# Shaping a minibinder against a YlbF family regulator

The starting design is a 79-residue minibinder, and the modelling cannot settle how it sits on its target, a YlbF family regulator from Erysipelotrichales (possibly just one domain of it). Every structure and binding outcome here is a computer prediction, not a measurement.

Target: MELNELLDNLIKEIKCDQRYIDYLEAEKKLYIPENKSLLKTYQSKLDEYEELKKYEQYINNTDIKEEIKKLKKQISQNSDIIDYYQKYHCLNDFLEEITSVVFKDISEELNLSPYRL

Starting design: MPFPGPSSIDYLRIRIAVIISGALIKAVKKSGDEKKKKKAKEYLDRQIKDLKEEAKEDPDLKKILESEIEILEEAKKKL

In silico complex, binder last:
Amino acid sequence: MELNELLDNLIKEIKCDQRYIDYLEAEKKLYIPENKSLLKTYQSKLDEYEELKKYEQYINNTDIKEEIKKLKKQISQNSDIIDYYQKYHCLNDFLEEITSVVFKDISEELNLSPYRL
Amino acid sequence: MPFPGPSSIDYLRIRIAVIISGALIKAVKKSGDEKKKKKAKEYLDRQIKDLKEEAKEDPDLKKILESEIEILEEAKKKL
């Protein structure tokens, strides 16, 4: 079997794996506008808090902490979002295992740090 | 937690590109065969070409696909 065929087969096997399929289905549910809006608002508040945290000695951050707490509760109660994160982590564990096997005998010749969890 | 949605899809595409790149580098280094090296470069060229065409068709994915292309280009240099 030629190298090109082996690589195409590896990609095919990953895309046929139930963990990949489950992730894609969960992601479709996440694309519902309400779910995306909630996650975007949450991320926006986290970004805002990280900025305000630099001045914690001079300003009261209680209001934004309460907003984040409310949003975190809403997220934890959203079954679509929770299912997505569970499927994402399952797929990620699978891909990390494959990545570890592939790179075991190879030096670090590619810059991978920005793309790892 | 990583940012979900389109960025999550980008993460997966990049992880697959990394796996492909590593597999090609490992196979070429193990054999030392110039014929396998040539075939690996041709495979990467096809993948890069397809990604560039997809990036033209979908501007929303352009940044993501350019990142994937960069990884494949680096792998090609190391063959």

Each trial mutates the working design, the best binder so far. Residues belong to the binder unless assigned to the target.

## Trial 1: I16K and E74I

Problem: What is the call on I16K with E74I: keep, cut or indifferent?

Solution: Cut; predicted binding worsens. Helix 1 gains a charge and helix 3 loses one, but neither version docks reliably, so contacts offer no explanation.

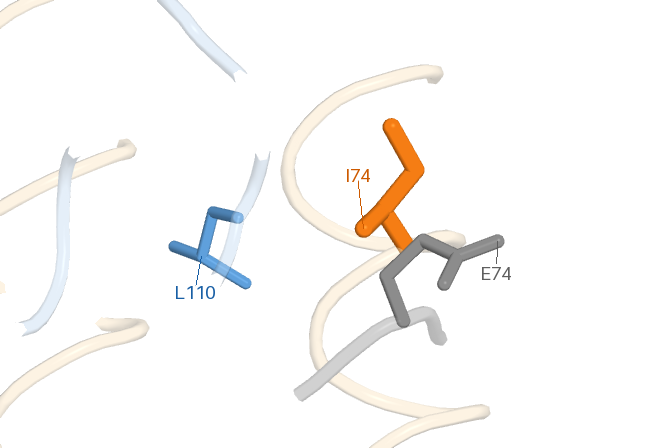
E74I near target Leu110, with the old side chain gray, the new one orange and target residues blue. Each close-up shows one of several predicted models, with close polar atoms joined by dashes; the text goes by what most predictions agree on, which may be fewer bonds.

## Trial 2: G22M and K29S

Problem: If we introduce G22M and K29S, should the binder improve?

Solution: No, expect a decline. Helix 1 gains bulk at 22 and loses a charge at 29, and its placement remains uncertain.

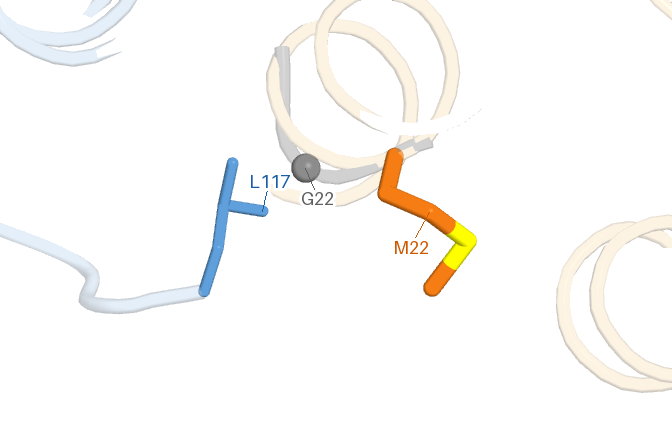
G22M near target Leu117, with the old binder laid onto the new pose.

## Trial 3: R15H and K29R

Problem: With R15H and K29R, is binding tightened or loosened?

Solution: Seemingly neither, by prediction. These helix 1 swaps keep both positions polar and leave the pose unresolved. The starting design stays.

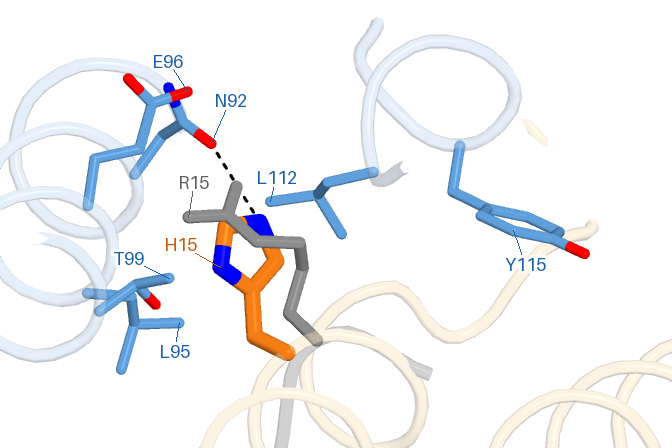
R15H among target Asn92, Leu95, Glu96 and Thr99.

## Trial 4: Y43I and K78D

Problem: Is the Y43I, K78D version better than the working design?

Solution: No, it is predicted to be poorer. Helix 2 loses an aromatic ring and a helix 3 charge is reversed, with no dependable pose to show which matters.

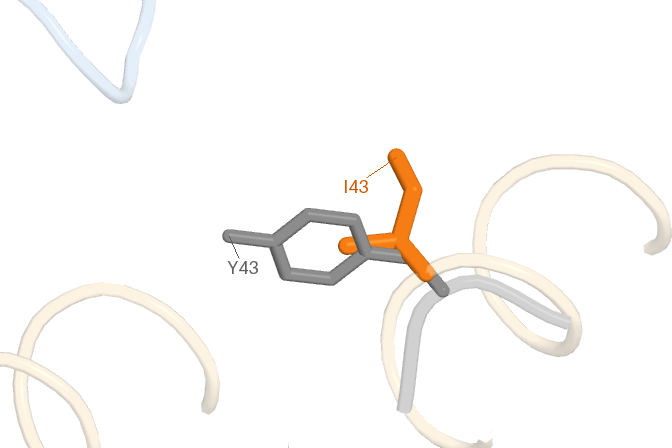
Y43I, with the old binder laid onto the new pose and no target residue close enough to draw.

## Trial 5: L12I and E74L

Problem: Suppose L12I and E74L are introduced. What happens to binding?

Solution: It is predicted to improve greatly, and this becomes the working design. A defined pose appears. Ile12 in helix 1 nestles among target Tyr23, Tyr88, Leu91 and Leu95, while Leu74 in helix 3 meets target Leu112 and Tyr115.

Both patches are hydrophobic, so they plausibly favor these side chains over a charge like the former Glu74. Neither mutation earns sole credit, and a nonpolar residue at 74 did not suffice alongside I16K.

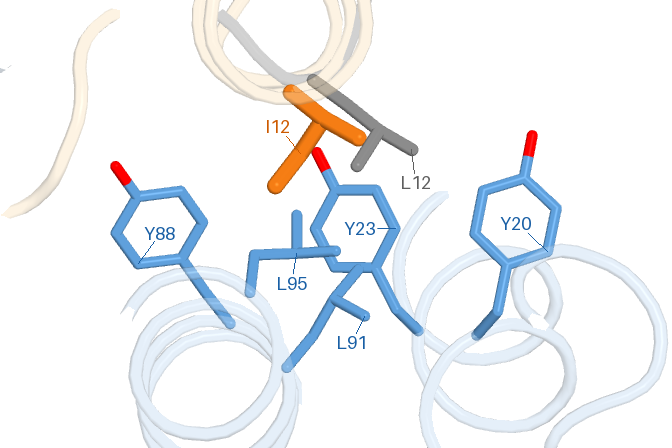
L12I among target Tyr23, Tyr88, Leu91 and Leu95.

## Trial 6: P6Y, I12V and V18M

Problem: Is binding worse or better with P6Y, I12V and V18M?

Solution: Worse, as modelled. In helix 1, Tyr6 touches target Gln43 in place of Pro6's backbone hydrogen bond to target Tyr31. Met18 adds target Leu112 and Arg116 to Val18's partners, Phe103 and Tyr115. Val12, one carbon shorter than isoleucine, loses target Tyr88 and Leu95, so an underfilled pocket may contribute.

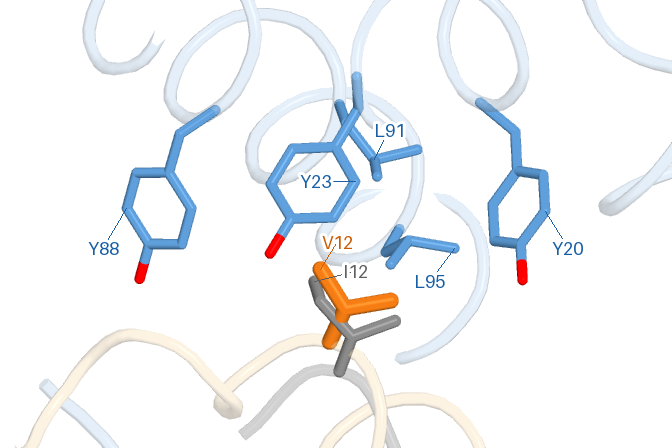
I12V beside target Tyr23, Tyr88, Leu91 and Leu95.

## Trial 7: P4E, Y43V and A75L

Problem: Keep, cut or indifferent on P4E, Y43V and A75L?

Solution: Cut; predicted binding worsens sharply. Pro4, in the opening loop, lies against target Tyr85 and Tyr88, and Tyr43 in helix 2 against target Leu7. Neither replacement holds a steady contact, and Leu75 in helix 3 only grazes the target. Losing two rings that cover nonpolar surface is a likely cost.

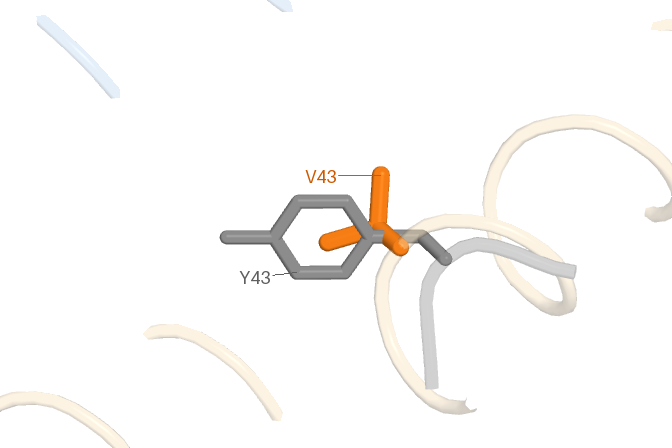
Y43V, with the old binder laid onto the new pose and no target residue near enough to show.

## Trial 8: M1Q, L24A and K78L

Problem: Should we expect M1Q, L24A and K78L to improve the binder?

Solution: Yes, improvement is expected, and all three carry forward. Gln1 gives up most of Met1's contact with target Tyr85 and His89. Ala24 in helix 1 still reaches target Leu7. Leu78 in helix 3 keeps target Leu110 but loses Lys78's contact with target Leu112 and its hydrogen bond to the target's Glu109 backbone.

These local changes do not explain the gain. Elsewhere, Ile19 picks up target Leu10 and Ile14, and Tyr43 picks up target Asp8, which suggests better seating overall, although Arg15 loses its salt bridge to target Glu96.

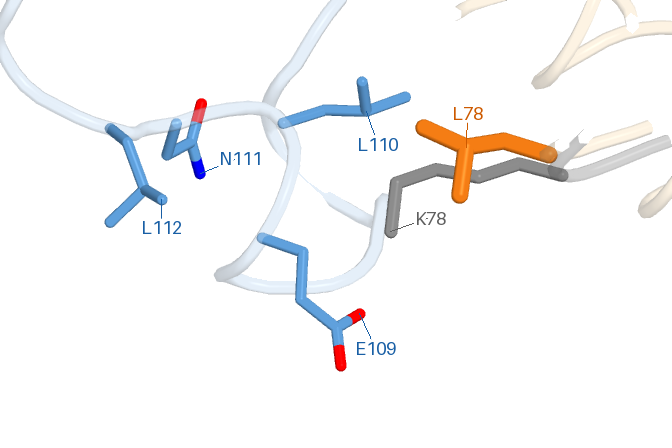
K78L beside target Glu109, Leu110 and Leu112.

## Trial 9: K39Y and I71R

Problem: Do K39Y and I71R tighten or loosen binding?

Solution: They loosen it greatly, by prediction. Tyr39 in helix 2 replaces a salt bridge to target Glu2 with packing against target Leu3. In helix 3, Ile71 rests on target Tyr115, whereas Arg71 meets target Phe103. The pose shifts, and Ile19 loses target Leu10 and Ile14. Breaking an ion pair and putting a charge among aromatic rings could both hurt.

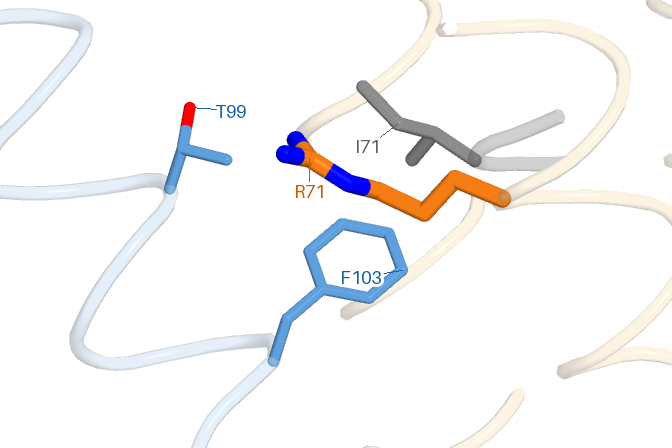
I71R near target Thr99 and Phe103, with the old binder laid onto the new pose.

## Trial 10: I19V and Y43F

Problem: Is the I19V, Y43F version a better binder than the working design?

Solution: No, it is computed to be poorer. Ile19 in helix 1 spans target Leu10, Ile14, Leu95, Ile98 and Thr99, while valine reaches only the last two. Phe43 adds target Ile11 but lacks the hydroxyl for a hydrogen bond to target Asp8. Either small deletion could be responsible.

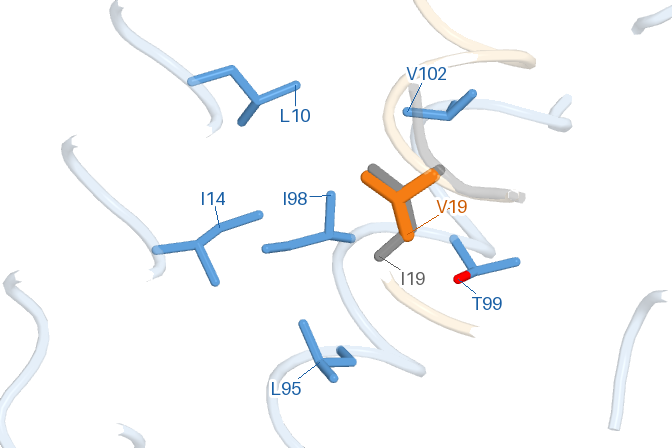
I19V among target Leu10, Ile14, Leu95, Ile98 and Thr99.

## Trial 11: I12Y, R15S and K26L

Problem: Suppose helix 1 takes I12Y, R15S and K26L. What happens?

Solution: Predicted binding weakens greatly. Tyr12 exchanges target Tyr88 and Leu95 for Tyr20 and Leu24, perhaps because its ring cannot fit where isoleucine does. Ser15 loses Arg15's hydrogen bond to target Asn92. Leu26 has no amine to replace Lys26's hydrogen bonds to the backbone of target Val101 and Val102.

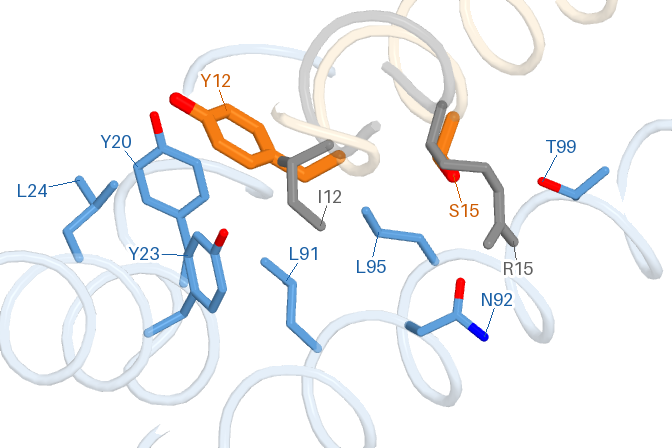
I12Y and R15S near target Tyr20, Tyr23, Leu24, Asn92 and Leu95.

## Trial 12: I16H and L78I

Problem: Is binding worse or better with I16H and L78I?

Solution: Much worse, in the prediction. Ile16 in helix 1 touches target Ile14, and Leu78 touches target Leu110, but the variant has no reliable placement. Polar histidine may suit its hydrophobic site poorly, though the altered branching at 78 could also matter.

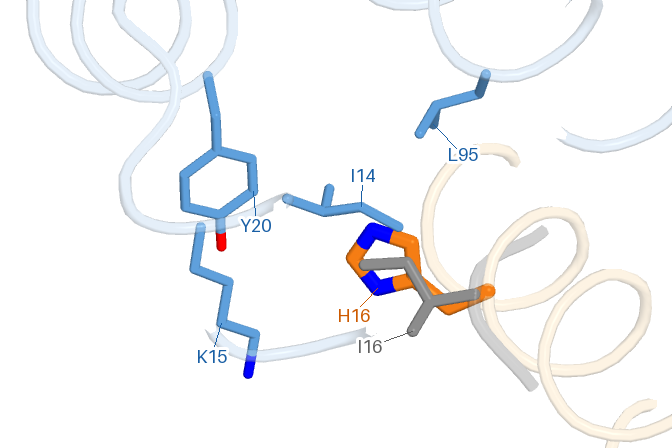
I16H near target Ile14, Lys15, Tyr20 and Leu95.

## Trial 13: S8R, I16L and A23W

Problem: What is the call on S8R, I16L and A23W?

Solution: Cut; predicted binding worsens. Within helix 1, Leu16 adds target Leu95, and Trp23 presses against target Leu6, Leu7, Leu10 and Val102, where alanine makes at most light contact. However, Arg8 loses Ser8's hydrogen bond to target Tyr84 and most of its contact with target Tyr88. That loss, or crowding by tryptophan, may outweigh the extra packing.

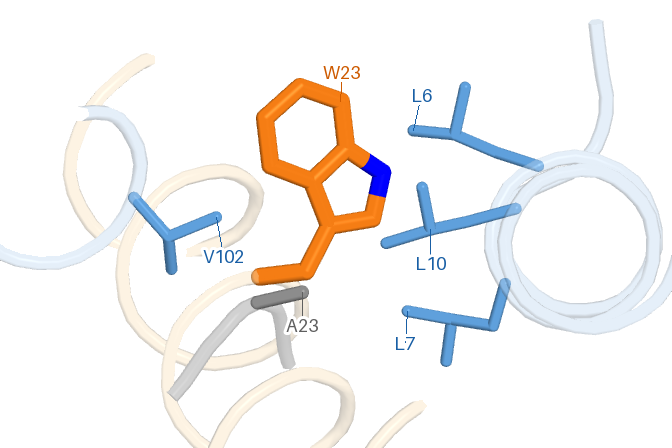
A23W against target Leu6, Leu7, Leu10 and Val102.

## Trial 14: P2N, F3P and I9S

Problem: If we introduce P2N, F3P and I9S, should the binder improve?

Solution: No, expect no meaningful change, so the working design stays. In the opening loop, position 2 skims target Tyr85 either way, and Pro3 swaps target Leu39 for Tyr42, Ile75 and Tyr85. In helix 1, Ser9 hydrogen-bonds to target Glu27, replacing a backbone bond to target Tyr23. This end appears to accept alternative contacts.

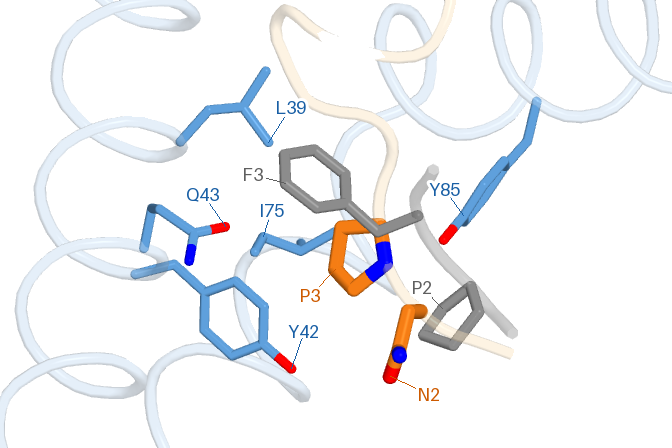
F3P and P2N near target Leu39, Tyr42, Ile75 and Tyr85.

## Trial 15: R15Y, G22F and R46S

Problem: With R15Y, G22F and R46S, is binding tightened or loosened?

Solution: Greatly loosened, by the look of the prediction, and the pose becomes uncertain. Arg15's hydrogen bond to target Asn92 is no longer assured. Gly22 sits near target Val102, Phe103 and Ile106, where a ring may not fit. Arg46 in helix 2 only brushes target Asn4, so its loss is a less obvious cause.

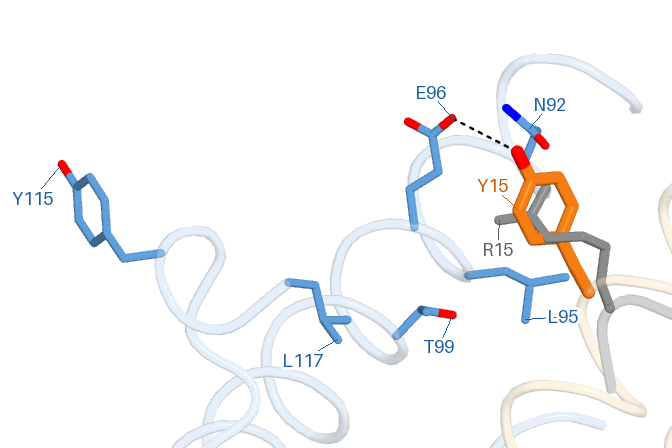
R15Y near target Asn92, Leu95, Glu96 and Thr99.

## Trial 16: Y11M and R15K

Problem: Does the Y11M, R15K version beat the working design?

Solution: Yes, it is predicted to bind better, and both helix 1 mutations carry forward. Position 11 stays in faint contact with target Tyr88. Lys15 loses target Leu117, keeps target Leu95 and the hydrogen bond to target Asn92, and forms a salt bridge with target Glu96. Lys26 also gains a bond to the target's Lys104 backbone.

Lysine seems well suited, with a nonpolar stem and a charged tip. Yet Arg15 makes the same salt bridge in several losing variants, so that bridge alone guarantees nothing.

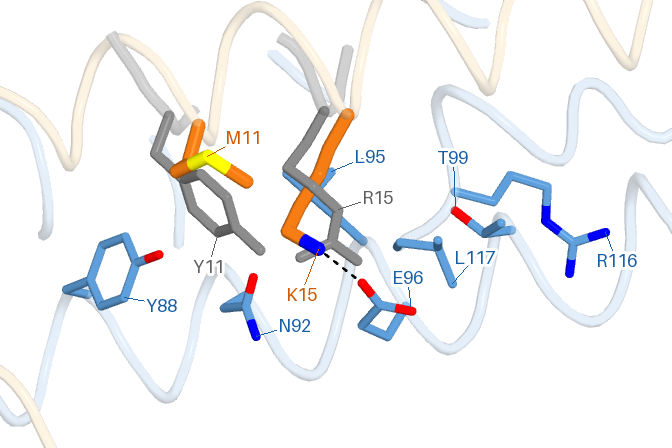
R15K and Y11M beside target Tyr88, Asn92, Leu95 and Glu96.

## Trial 17: I71M and A75L

Problem: Suppose helix 3 takes I71M and A75L. What happens to binding?

Solution: It is predicted to weaken greatly. Met71 retains target Tyr115, and Leu75 grazes target Leu110 and Leu112, where alanine has no steady contact. Elsewhere, Lys15 loses its bond to target Asn92, and Ile19 loses target Leu10. Added bulk may unsettle the helices; A75L features in both trials' large declines, here and in trial 7, but is never tested alone.

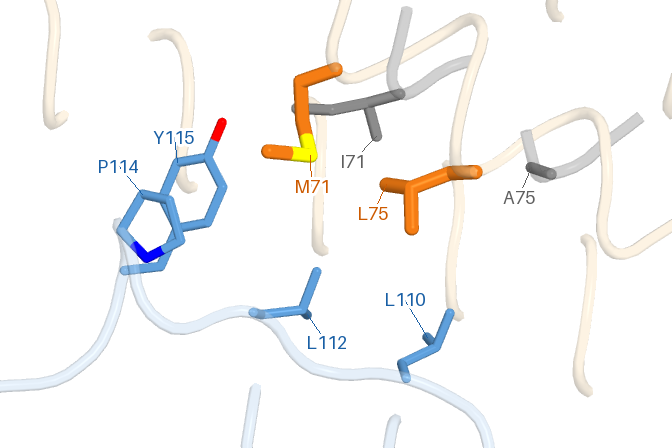
I71M and A75L near target Leu110, Leu112 and Tyr115.

## Trial 18: Q1E and I19A

Problem: Is binding worse or better with Q1E and I19A?

Solution: Far worse, as modelled. Position 1 has no steady contact in either form. Ala19 only skims the hydrophobic pocket that isoleucine fills, and Ile25 and Lys29 lose target Leu112 and Leu110, respectively. Together with the valine result, this suggests that position 19 needs isoleucine's bulk.

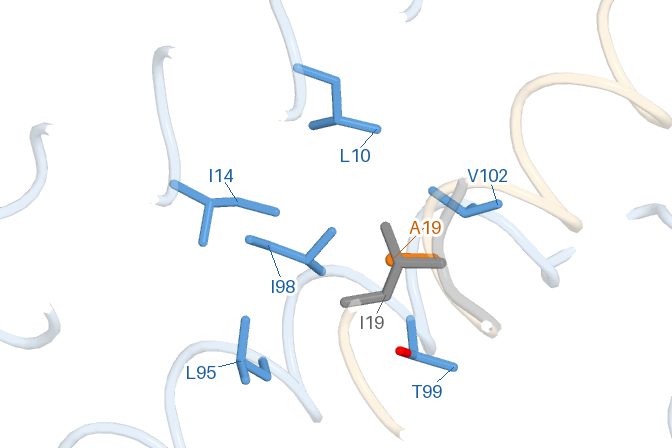
I19A facing target Leu10, Ile14, Leu95, Ile98 and Thr99.

## Trial 19: I12E and A23R

Problem: Keep, cut or indifferent on I12E and A23R?

Solution: Cut; predicted binding falls steeply, and no reliable pose remains. Ile12 sits among target Tyr88, Leu91 and Leu95, and Ala23 faces target Leu7, Leu10 and Val102. Both mutations put charges into nonpolar surroundings, where shedding water is probably costly.

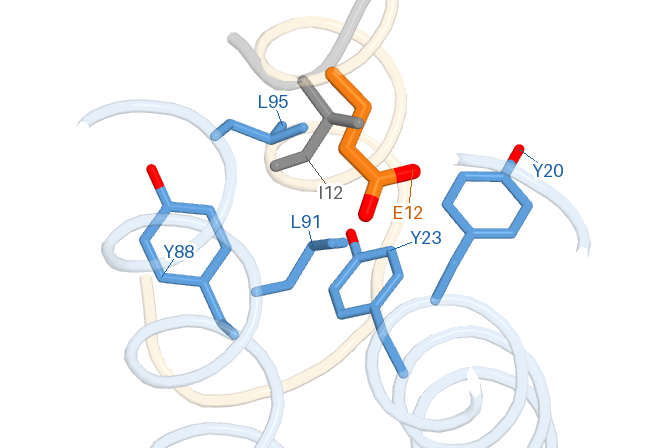
I12E near target Tyr23, Tyr88, Leu91 and Leu95, with the variant laid onto the earlier pose.

## The resulting design

The best design comes from trial 16 and carries M1Q, Y11M, L12I, R15K, L24A, E74L and K78L. It is predicted to bind far better than the start, with a confidently modelled interface.

Final design: QPFPGPSSIDMIRIKIAVIISGAAIKAVKKSGDEKKKKKAKEYLDRQIKDLKEEAKEDPDLKKILESEIEILELAKKLL

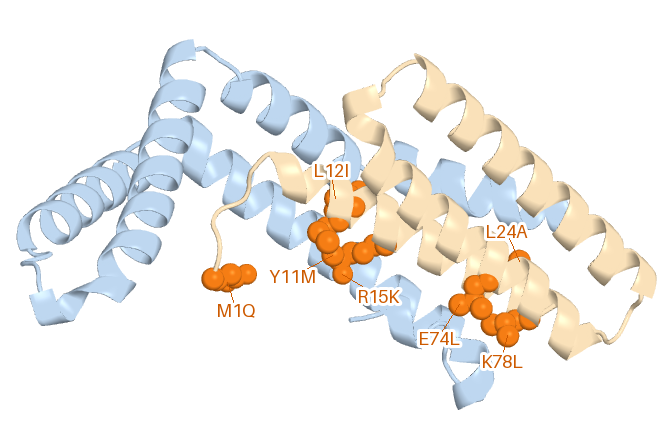
The whole complex, with the target pale blue, the binder pale orange and side chains that differ from the start as orange spheres.

## What this target wants

The predictions favor a closely fitted hydrophobic face on helix 1. Ile12 meets target Tyr88, Leu91 and Leu95, while Ile16 and Ile19 cover the neighboring surface around target Ile14 and Leu95. Val18, Ile25, Ile71, Leu74 and Leu78 form a second nonpolar patch over target Phe103, Leu110, Leu112 and Tyr115. Pro4 adds contact with the target's Tyr84 and Tyr85.

Around these patches, the models favor polar side chains with specific target partners: Ser8 with Tyr84, Lys15 with Asn92 and Glu96, Lys26 with the backbone of Val101, Val102 and Lys104, Lys39 with Glu2, and Tyr43 with Asp8.

Since mutations are tested in groups, the cautions are inferences. The predictions argue against shrinking Ile12 or Ile19, placing charged or polar side chains at 12, 16, 23 or 71, adding bulk at 12, 22, 23 or 75, and giving up those polar partnerships for more hydrophobic contact.